Designing a nanobody against a Bdellovibrio outer membrane protein

A phenylalanine set among acidic residues on a helix marks this site on an outer membrane protein from Bdellovibrio bacteriovorus. The binder is a nanobody. All structures and binding outcomes here are computed, and none is measured.

Target: MKNLLITGALVLAAMTAMAEAKIGFVDMQKAIKATSAGKKATAELDAQFESEKKNFEKKEAELKTMAQDLEKKKAVMSEEAFKAKQIEYQKAVMAFRDSMAKSQNEIQKKQEQLTAPILEKMEKVIAQVSKEKGFTMVLQDTRMIVYSVAEVDLTEDVVKAYEKEK

Starting nanobody: QVQLQESGGGLVQAGGSLRLSCAASGTNIVRLNMGWYRQAPGKERELVAGIGFFVVPIYADSVKSRFTISRDNAKNTVYLQMNSLKPEDTAVYYCAAKDYRSFGGPYWGQGTQVTVSS

Predicted starting complex, target first:
């Protein structure tokens, strides 16, 4: 009786101590884009992109005009004056290229700055929702998922929880 | 869904030329940073050339002056012109794209084999 009860308790404890793997997933791209914070970040980046694109289109047209004027005046300029103007044009082209590279880096930096706090909060929200629903693991990369039931897709639940948190 | 399809790989003798193409679908390339990576057997994938959404090219030191990256927004395609090819350029070449609005990793193509015989 005593040894049978101890063995029974150990078997029951082992059965109740077995962790059930419950694996969920979040489509991280879809989740972030569905939040107001994600939409605001996208709108800010798009506004900066369009502003800089318009600025560079204007500068490109100015450089094209400068090149055309130089070509038209080639026949009436001394060799020395033409070469000096060519150097000036080349410097302007280099400055334009540098400006484009800087602007591209600034947009990339701003994207990192805007998305870092969104990603940080999203990870906390995923952990909270997952614990509440009993998940032991959550995957963010859905490309390897061939099949899942709808109940393990946490994307919408995570978006709702994200929007409720201050 | 963004998809990238590489083409233009093949076998070529040392000193020869190839042009790789990467056609994008599911989005336009105007807002994408795009690039070419390569992976030789037993080596890590490395950047070969990139072209930003403001059309600013960058190159690995090993391919400067020999390779030229360009983009054609009308054809939604990025090109890699490879001149003066060397046996050490032999690798699988992958196209990659990243939208500055994305919150995930880059999109990858399936790759195209480039083999340079000595």

Numbering runs sequentially along each chain, without an antibody scheme. Each trial alters the incumbent, the best design so far, and is judged against it.

Trial 1. Problem: Binder Arg31, in CDR1, forms salt bridges with target Asp46 and Glu50 and lies against Phe49. Binder Phe54, in CDR2, nestles among target Phe49, Glu52, Lys53, Phe56, Ser103, Gln104 and Ile107. If we change Arg31 to Leu and Phe54 to Val, does predicted binding go down? Solution: Yes, it drops sharply, and no reliable complex emerges. Losing the charge, the ring or both could be responsible.

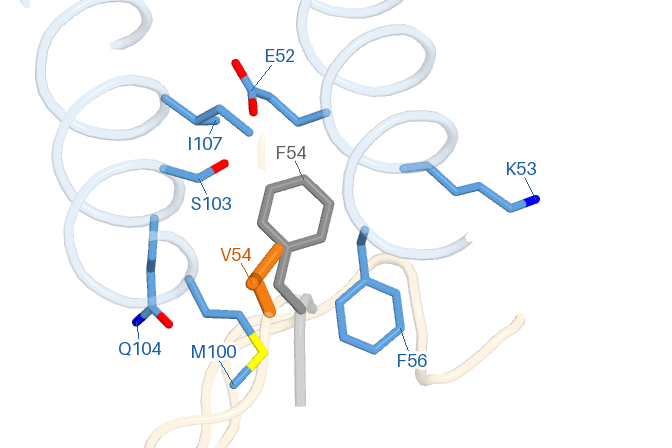
Phe54 to Val near target Lys53, Phe56 and Ile107, with the old side chain gray, the new orange and target residues blue. Throughout, dashed lines are the polar contacts of just the one model drawn; the discussion ignores those that don't recur across predictions.

Trial 2. Problem: Binder Gly52, in CDR2, grazes target Gln104, while Arg31 pairs with the target's acids. Is the predicted binder worse after changing Arg31 to Tyr and Gly52 to Leu? Solution: Yes, far worse, with no dependable placement. Tyrosine cannot form salt bridges, and leucine may crowd the loop.

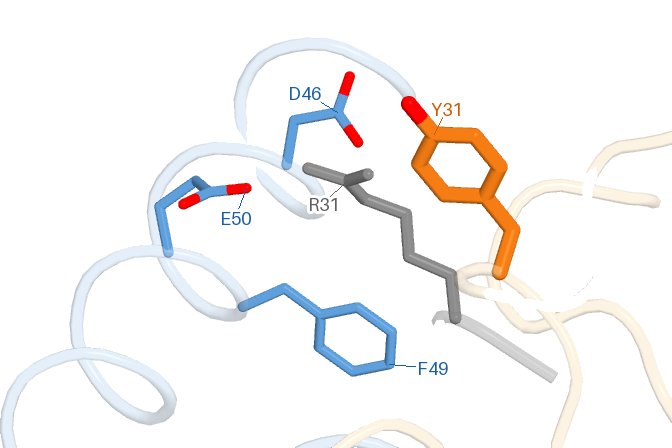
Arg31 to Tyr near target Asp46, Phe49 and Glu50.

Trial 3. Problem: Binder Phe54 sits between target Phe49, Phe56 and Ile107. Could changing Phe54 to His boost predicted affinity? Solution: No, it likely reduces it greatly, and the binding position becomes uncertain. This single change suggests that a smaller, more polar ring serves the hydrophobic pocket poorly.

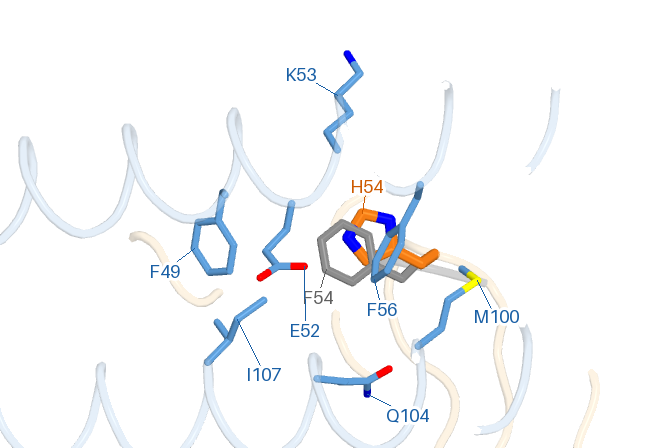
Phe54 to His near target Phe49, Phe56 and Ile107.

Trial 4. Problem: Binder Phe103, in CDR3, rests on target Ile32, Lys33 and Thr115, away from the pocket holding Phe54. Is changing Phe54 to Ser and Phe103 to Leu likely to make the binder stickier? Solution: No, it is predicted to be much less sticky, without a credible docked structure. Both changes remove buried surface, so either could contribute.

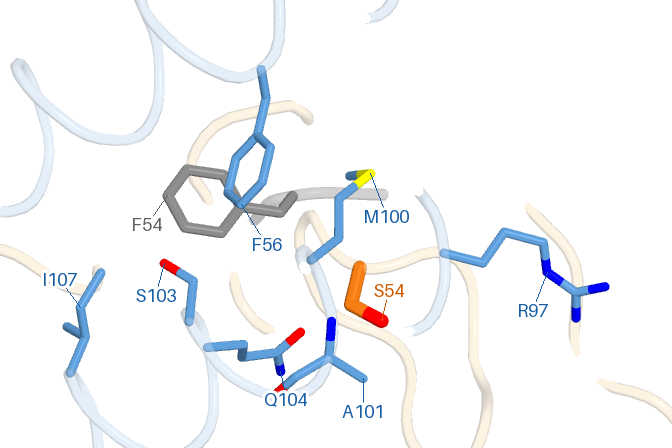
Phe54 to Ser near target Phe56, Met100 and Gln104.

Trial 5. Problem: Binder Phe53, in CDR2, touches target Gln104 and Ile107 and shares target Phe49 with the salt-bridging Arg31. How does changing Arg31 to Phe and Phe53 to Gly affect binding strength? Solution: Predicted strength falls steeply, leaving no trustworthy arrangement. A new ring at 31 apparently cannot offset losing both the charge and the ring at 53.

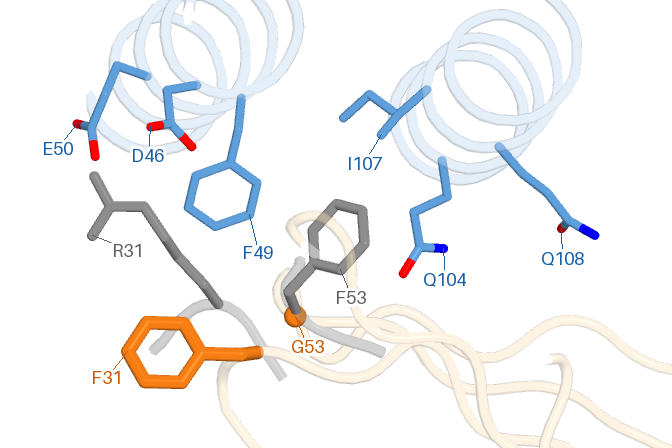
Arg31 to Phe and Phe53 to Gly near target Asp46, Phe49 and Ile107.

Trial 6. Problem: In CDR3, binder Arg101 leans on target Thr42, and Gly104 makes a backbone hydrogen bond to target Gln29. If we change Arg101 to Thr and Gly104 to Met, does predicted binding go down? Solution: No, it goes up, and both changes enter the incumbent. Thr101 keeps the Thr42 contact and hydrogen-bonds to target Lys33, whose charge may have repelled arginine. Met104 keeps the backbone bond and adds packing on target Met28 and Gln29. Either change could explain the gain, which comes despite binder Arg31 losing its bridge to Glu50.

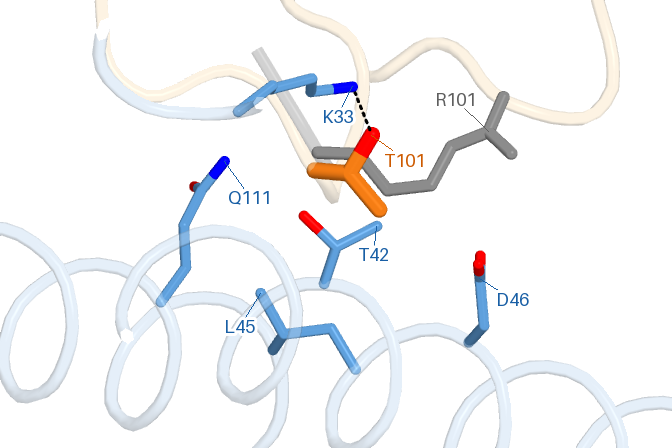
Arg101 to Thr near target Lys33 and Thr42.

Trial 7. Problem: Binder Tyr100, in CDR3, covers target Leu45 and Phe49 and hydrogen-bonds to Asp46, while binder Gly52 skims target Gln104. Is the predicted binder worse after changing Gly52 to His and Tyr100 to Trp? Solution: Yes, it binds worse. His52 meets Gln104, and Trp100 reaches target Gln48 and Ile107, but binder Phe53 loses Gln104 and Ile107. The added bulk may displace a useful neighbor.

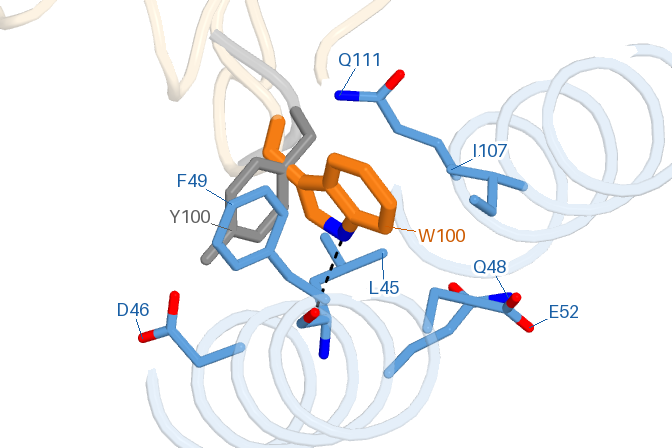
Tyr100 to Trp near target Leu45, Phe49 and Ile107.

Trial 8. Problem: Binder Tyr100 still contacts target Leu45, Asp46 and Phe49. Could changing Tyr100 to Val boost predicted affinity? Solution: Yes, it likely does, and the incumbent takes valine. Val100 gives up Leu45 and Asp46 but retains Phe49 and a backbone hydrogen bond to target Gln111. Binder Arg31 regains contact with Phe49, and Phe54 reaches target Met100. A compact hydrophobic side chain may let the other loops settle closer.

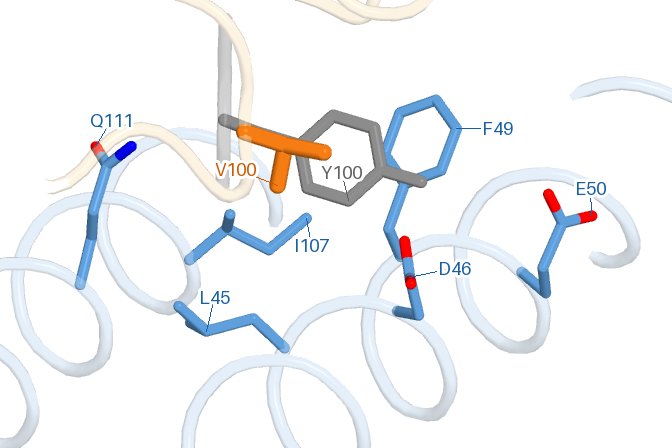
Tyr100 to Val near target Asp46, Phe49 and Gln111.

Trial 9. Problem: Binder Phe54 fills its pocket, while Ser102, in CDR3, only brushes target Gln29, Gln111 and Thr115. Is changing Phe54 to Asp and Ser102 to Asn likely to make the binder stickier? Solution: No, predicted stickiness falls greatly. Asn102 gains a backbone hydrogen bond to Gln111, but Asp54 loses target Phe49 and Ile107, among others. Placing a charge in that hydrophobic space is probably costly, though the changes are not separated.

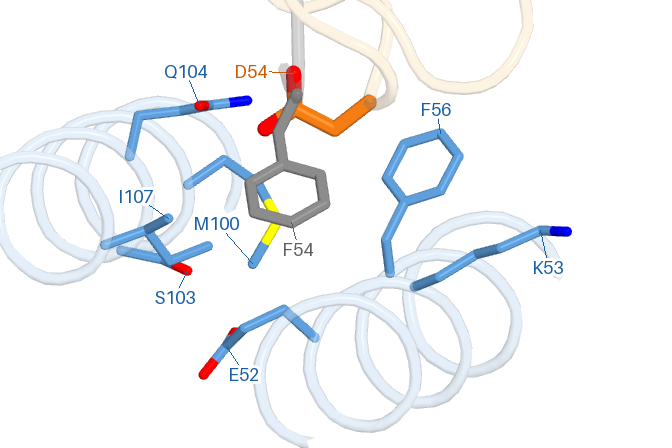
Phe54 to Asp near target Glu52, Phe56 and Met100.

Trial 10. Problem: Binder Arg31 now bridges to target Asp46 and rests on Phe49. What does changing Arg31 to Leu alone do to binding strength? Solution: Predicted strength decreases drastically, and no convincing complex forms. Leucine can pack but cannot pair with an acid, so the salt bridge appears central.

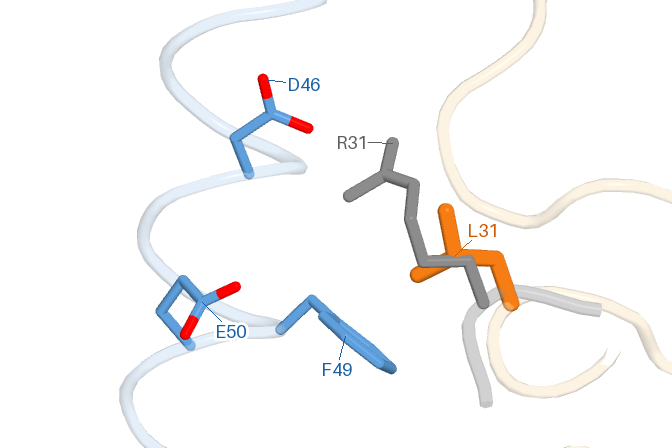
Arg31 to Leu near target Asp46, Phe49 and Glu50.

Trial 11. Problem: Binder Phe103 now spans target Ile32, Lys33, Gly38, Ala41, Thr115 and Ile118, and binder Met104 touches target Met28. If we change Phe103 to Leu and Met104 to Gly, does predicted binding go down? Solution: Yes, it drops heavily. Leu103 keeps only Ile32, Gly38 and Ala41, Gly104 loses Met28, and binder Thr101 loses its bonds to Lys33. Together the smaller residues seem to loosen this end of the interface.

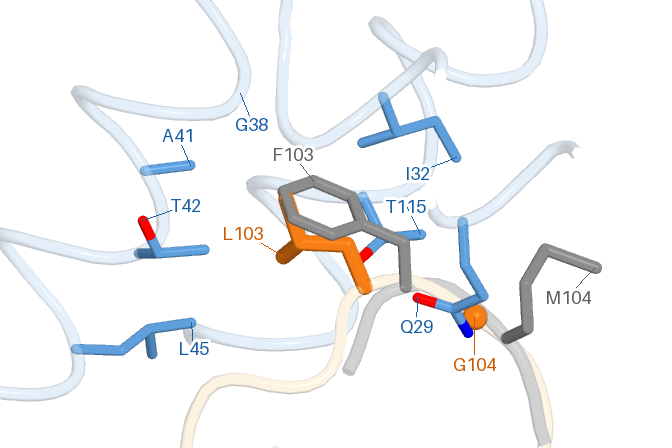
Phe103 to Leu and Met104 to Gly near target Gln29, Ile32 and Thr115.

Trial 12. Problem: Binder Asn33, in CDR1, lightly touches target Gln108, as Ser102 does target Gln29, Gln111 and Thr115. Is the predicted binder worse after changing Asn33 to Ala and Ser102 to Gly? Solution: Yes, it binds worse. Ala33 has no lasting contact, and Gly102 keeps the same faint ones. These small differences do not explain the loss.

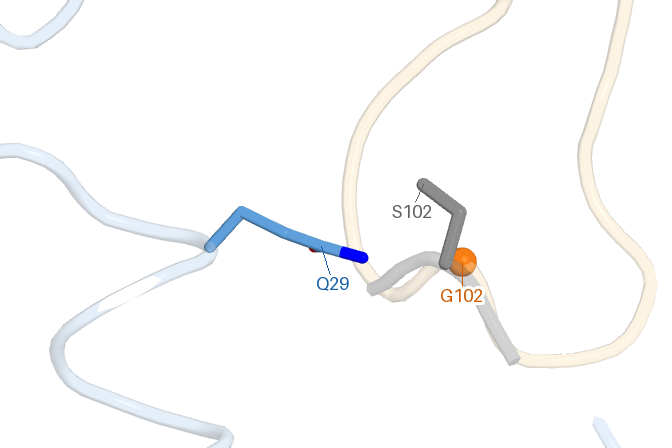
Ser102 to Gly near target Gln29.

Trial 13. Problem: Binder Val55, in CDR2, grazes target Gln104, and binder Tyr107, in CDR3, grazes target Arg143. Could changing Val55 to Gly and Tyr107 to Val boost predicted affinity? Solution: Yes, it likely does, and both are carried forward. The contacts remain just as faint and offer no explanation. Glycine might ease the CDR2 turn, but neither change is tested alone.

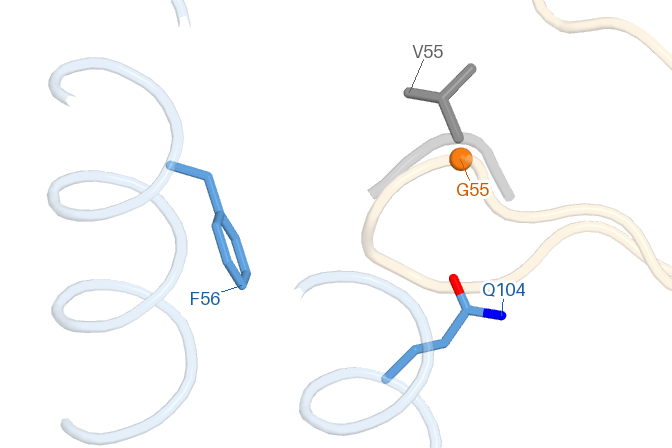
Val55 to Gly near target Phe56 and Gln104.

Trial 14. Problem: Binder Val100 lies against target Phe49, with its backbone bonded to target Gln111. Is changing Val100 to Ser likely to make the binder stickier? Solution: No, it is predicted to be less sticky. Ser100 keeps both contacts and binder Arg31 recovers target Glu50, though binder Lys98 leaves Gln111. A polar hydroxyl probably suits the face of Phe49 less well than valine's methyl groups.

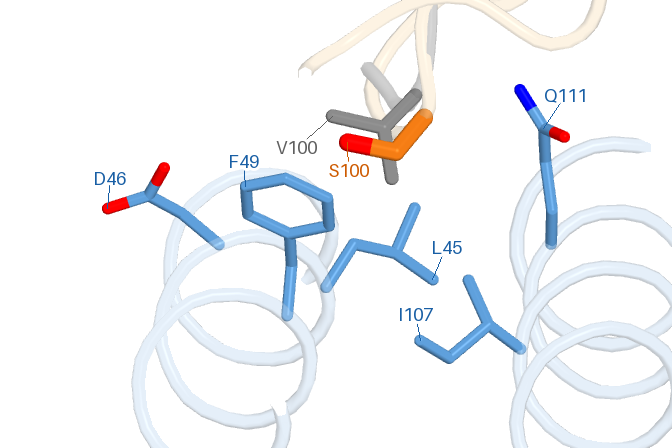
Val100 to Ser near target Phe49 and Gln111.

Trial 15. Problem: Binder Val56, in CDR2, contacts target Met100, Ala101 and Gln104. How does changing Val56 to Ile affect binding strength? Solution: Predicted strength is about the same, and the incumbent keeps valine. Ile56 makes the same contacts, suggesting that the extra carbon fits but adds little.

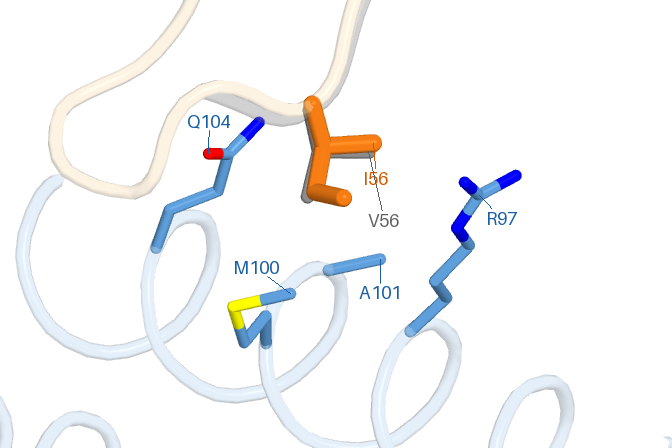
Val56 to Ile near target Met100, Ala101 and Gln104.

Trial 16. Problem: Binder Gly52 skims target Gln104, and Phe54 occupies the pocket between target Phe49 and Phe56. If we change Gly52 to Thr and Phe54 to Tyr, does predicted binding go down? Solution: Yes, it drops. Thr52 presses on Gln104. Tyr54 hydrogen-bonds to target Ser103 but loses Phe49 and Ile107, while binder Val56 loses target Ala101 and Gln104. The hydroxyl or the threonine may push CDR2 out of place.

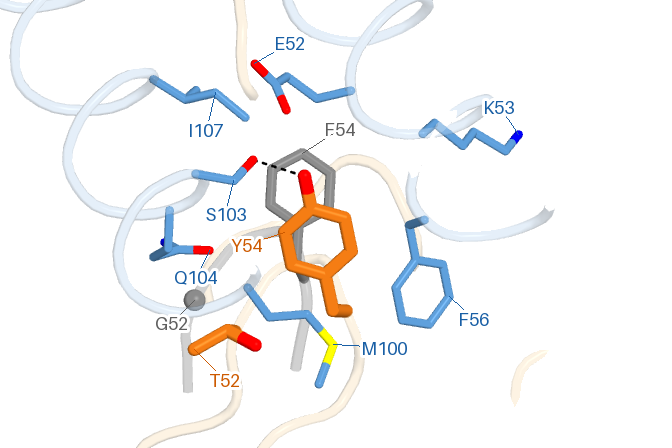
Phe54 to Tyr and Gly52 to Thr near target Phe56, Ser103 and Gln104.

The best design is the incumbent from trial 13, carrying Val55 to Gly, Tyr100 to Val, Arg101 to Thr, Gly104 to Met and Tyr107 to Val. It is predicted to bind far better than the start, and its modelled interface is confident.

Final nanobody: QVQLQESGGGLVQAGGSLRLSCAASGTNIVRLNMGWYRQAPGKERELVAGIGFFGVPIYADSVKSRFTISRDNAKNTVYLQMNSLKPEDTAVYYCAAKDVTSFMGPVWGQGTQVTVSS

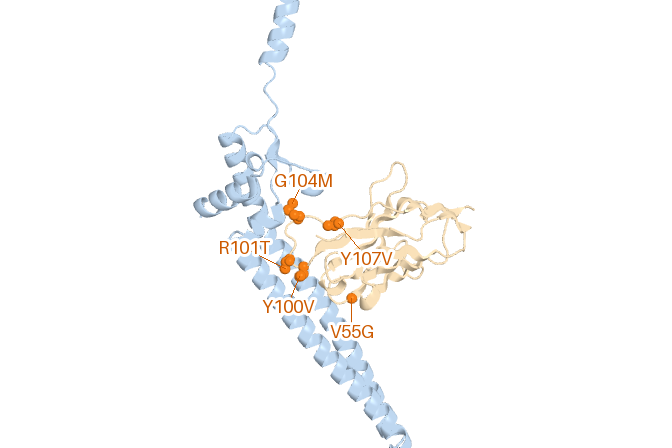
The final complex, with the target pale blue, the binder pale orange and the changed side chains as orange spheres.

The predictions favor a binder that surrounds target Phe49, with Arg31 pairing with target Asp46, Phe54 filling the hydrophobic pocket, Phe53 alongside, and a compact nonpolar Val100. Further along, they favor Phe103 over target Ile32 and Ile118, together with a small hydrogen-bonding Thr101 beside target Lys33 and a flexible hydrophobic Met104 against target Met28. Binder position 56 accepts valine or isoleucine.

They disfavor removing the charge at binder position 31, replacing the ring at 54 with something smaller or more polar, serine at 100, and shrinking 103 and 104 together. Glycine also looks safest at 52, although larger residues there appear only alongside other changes.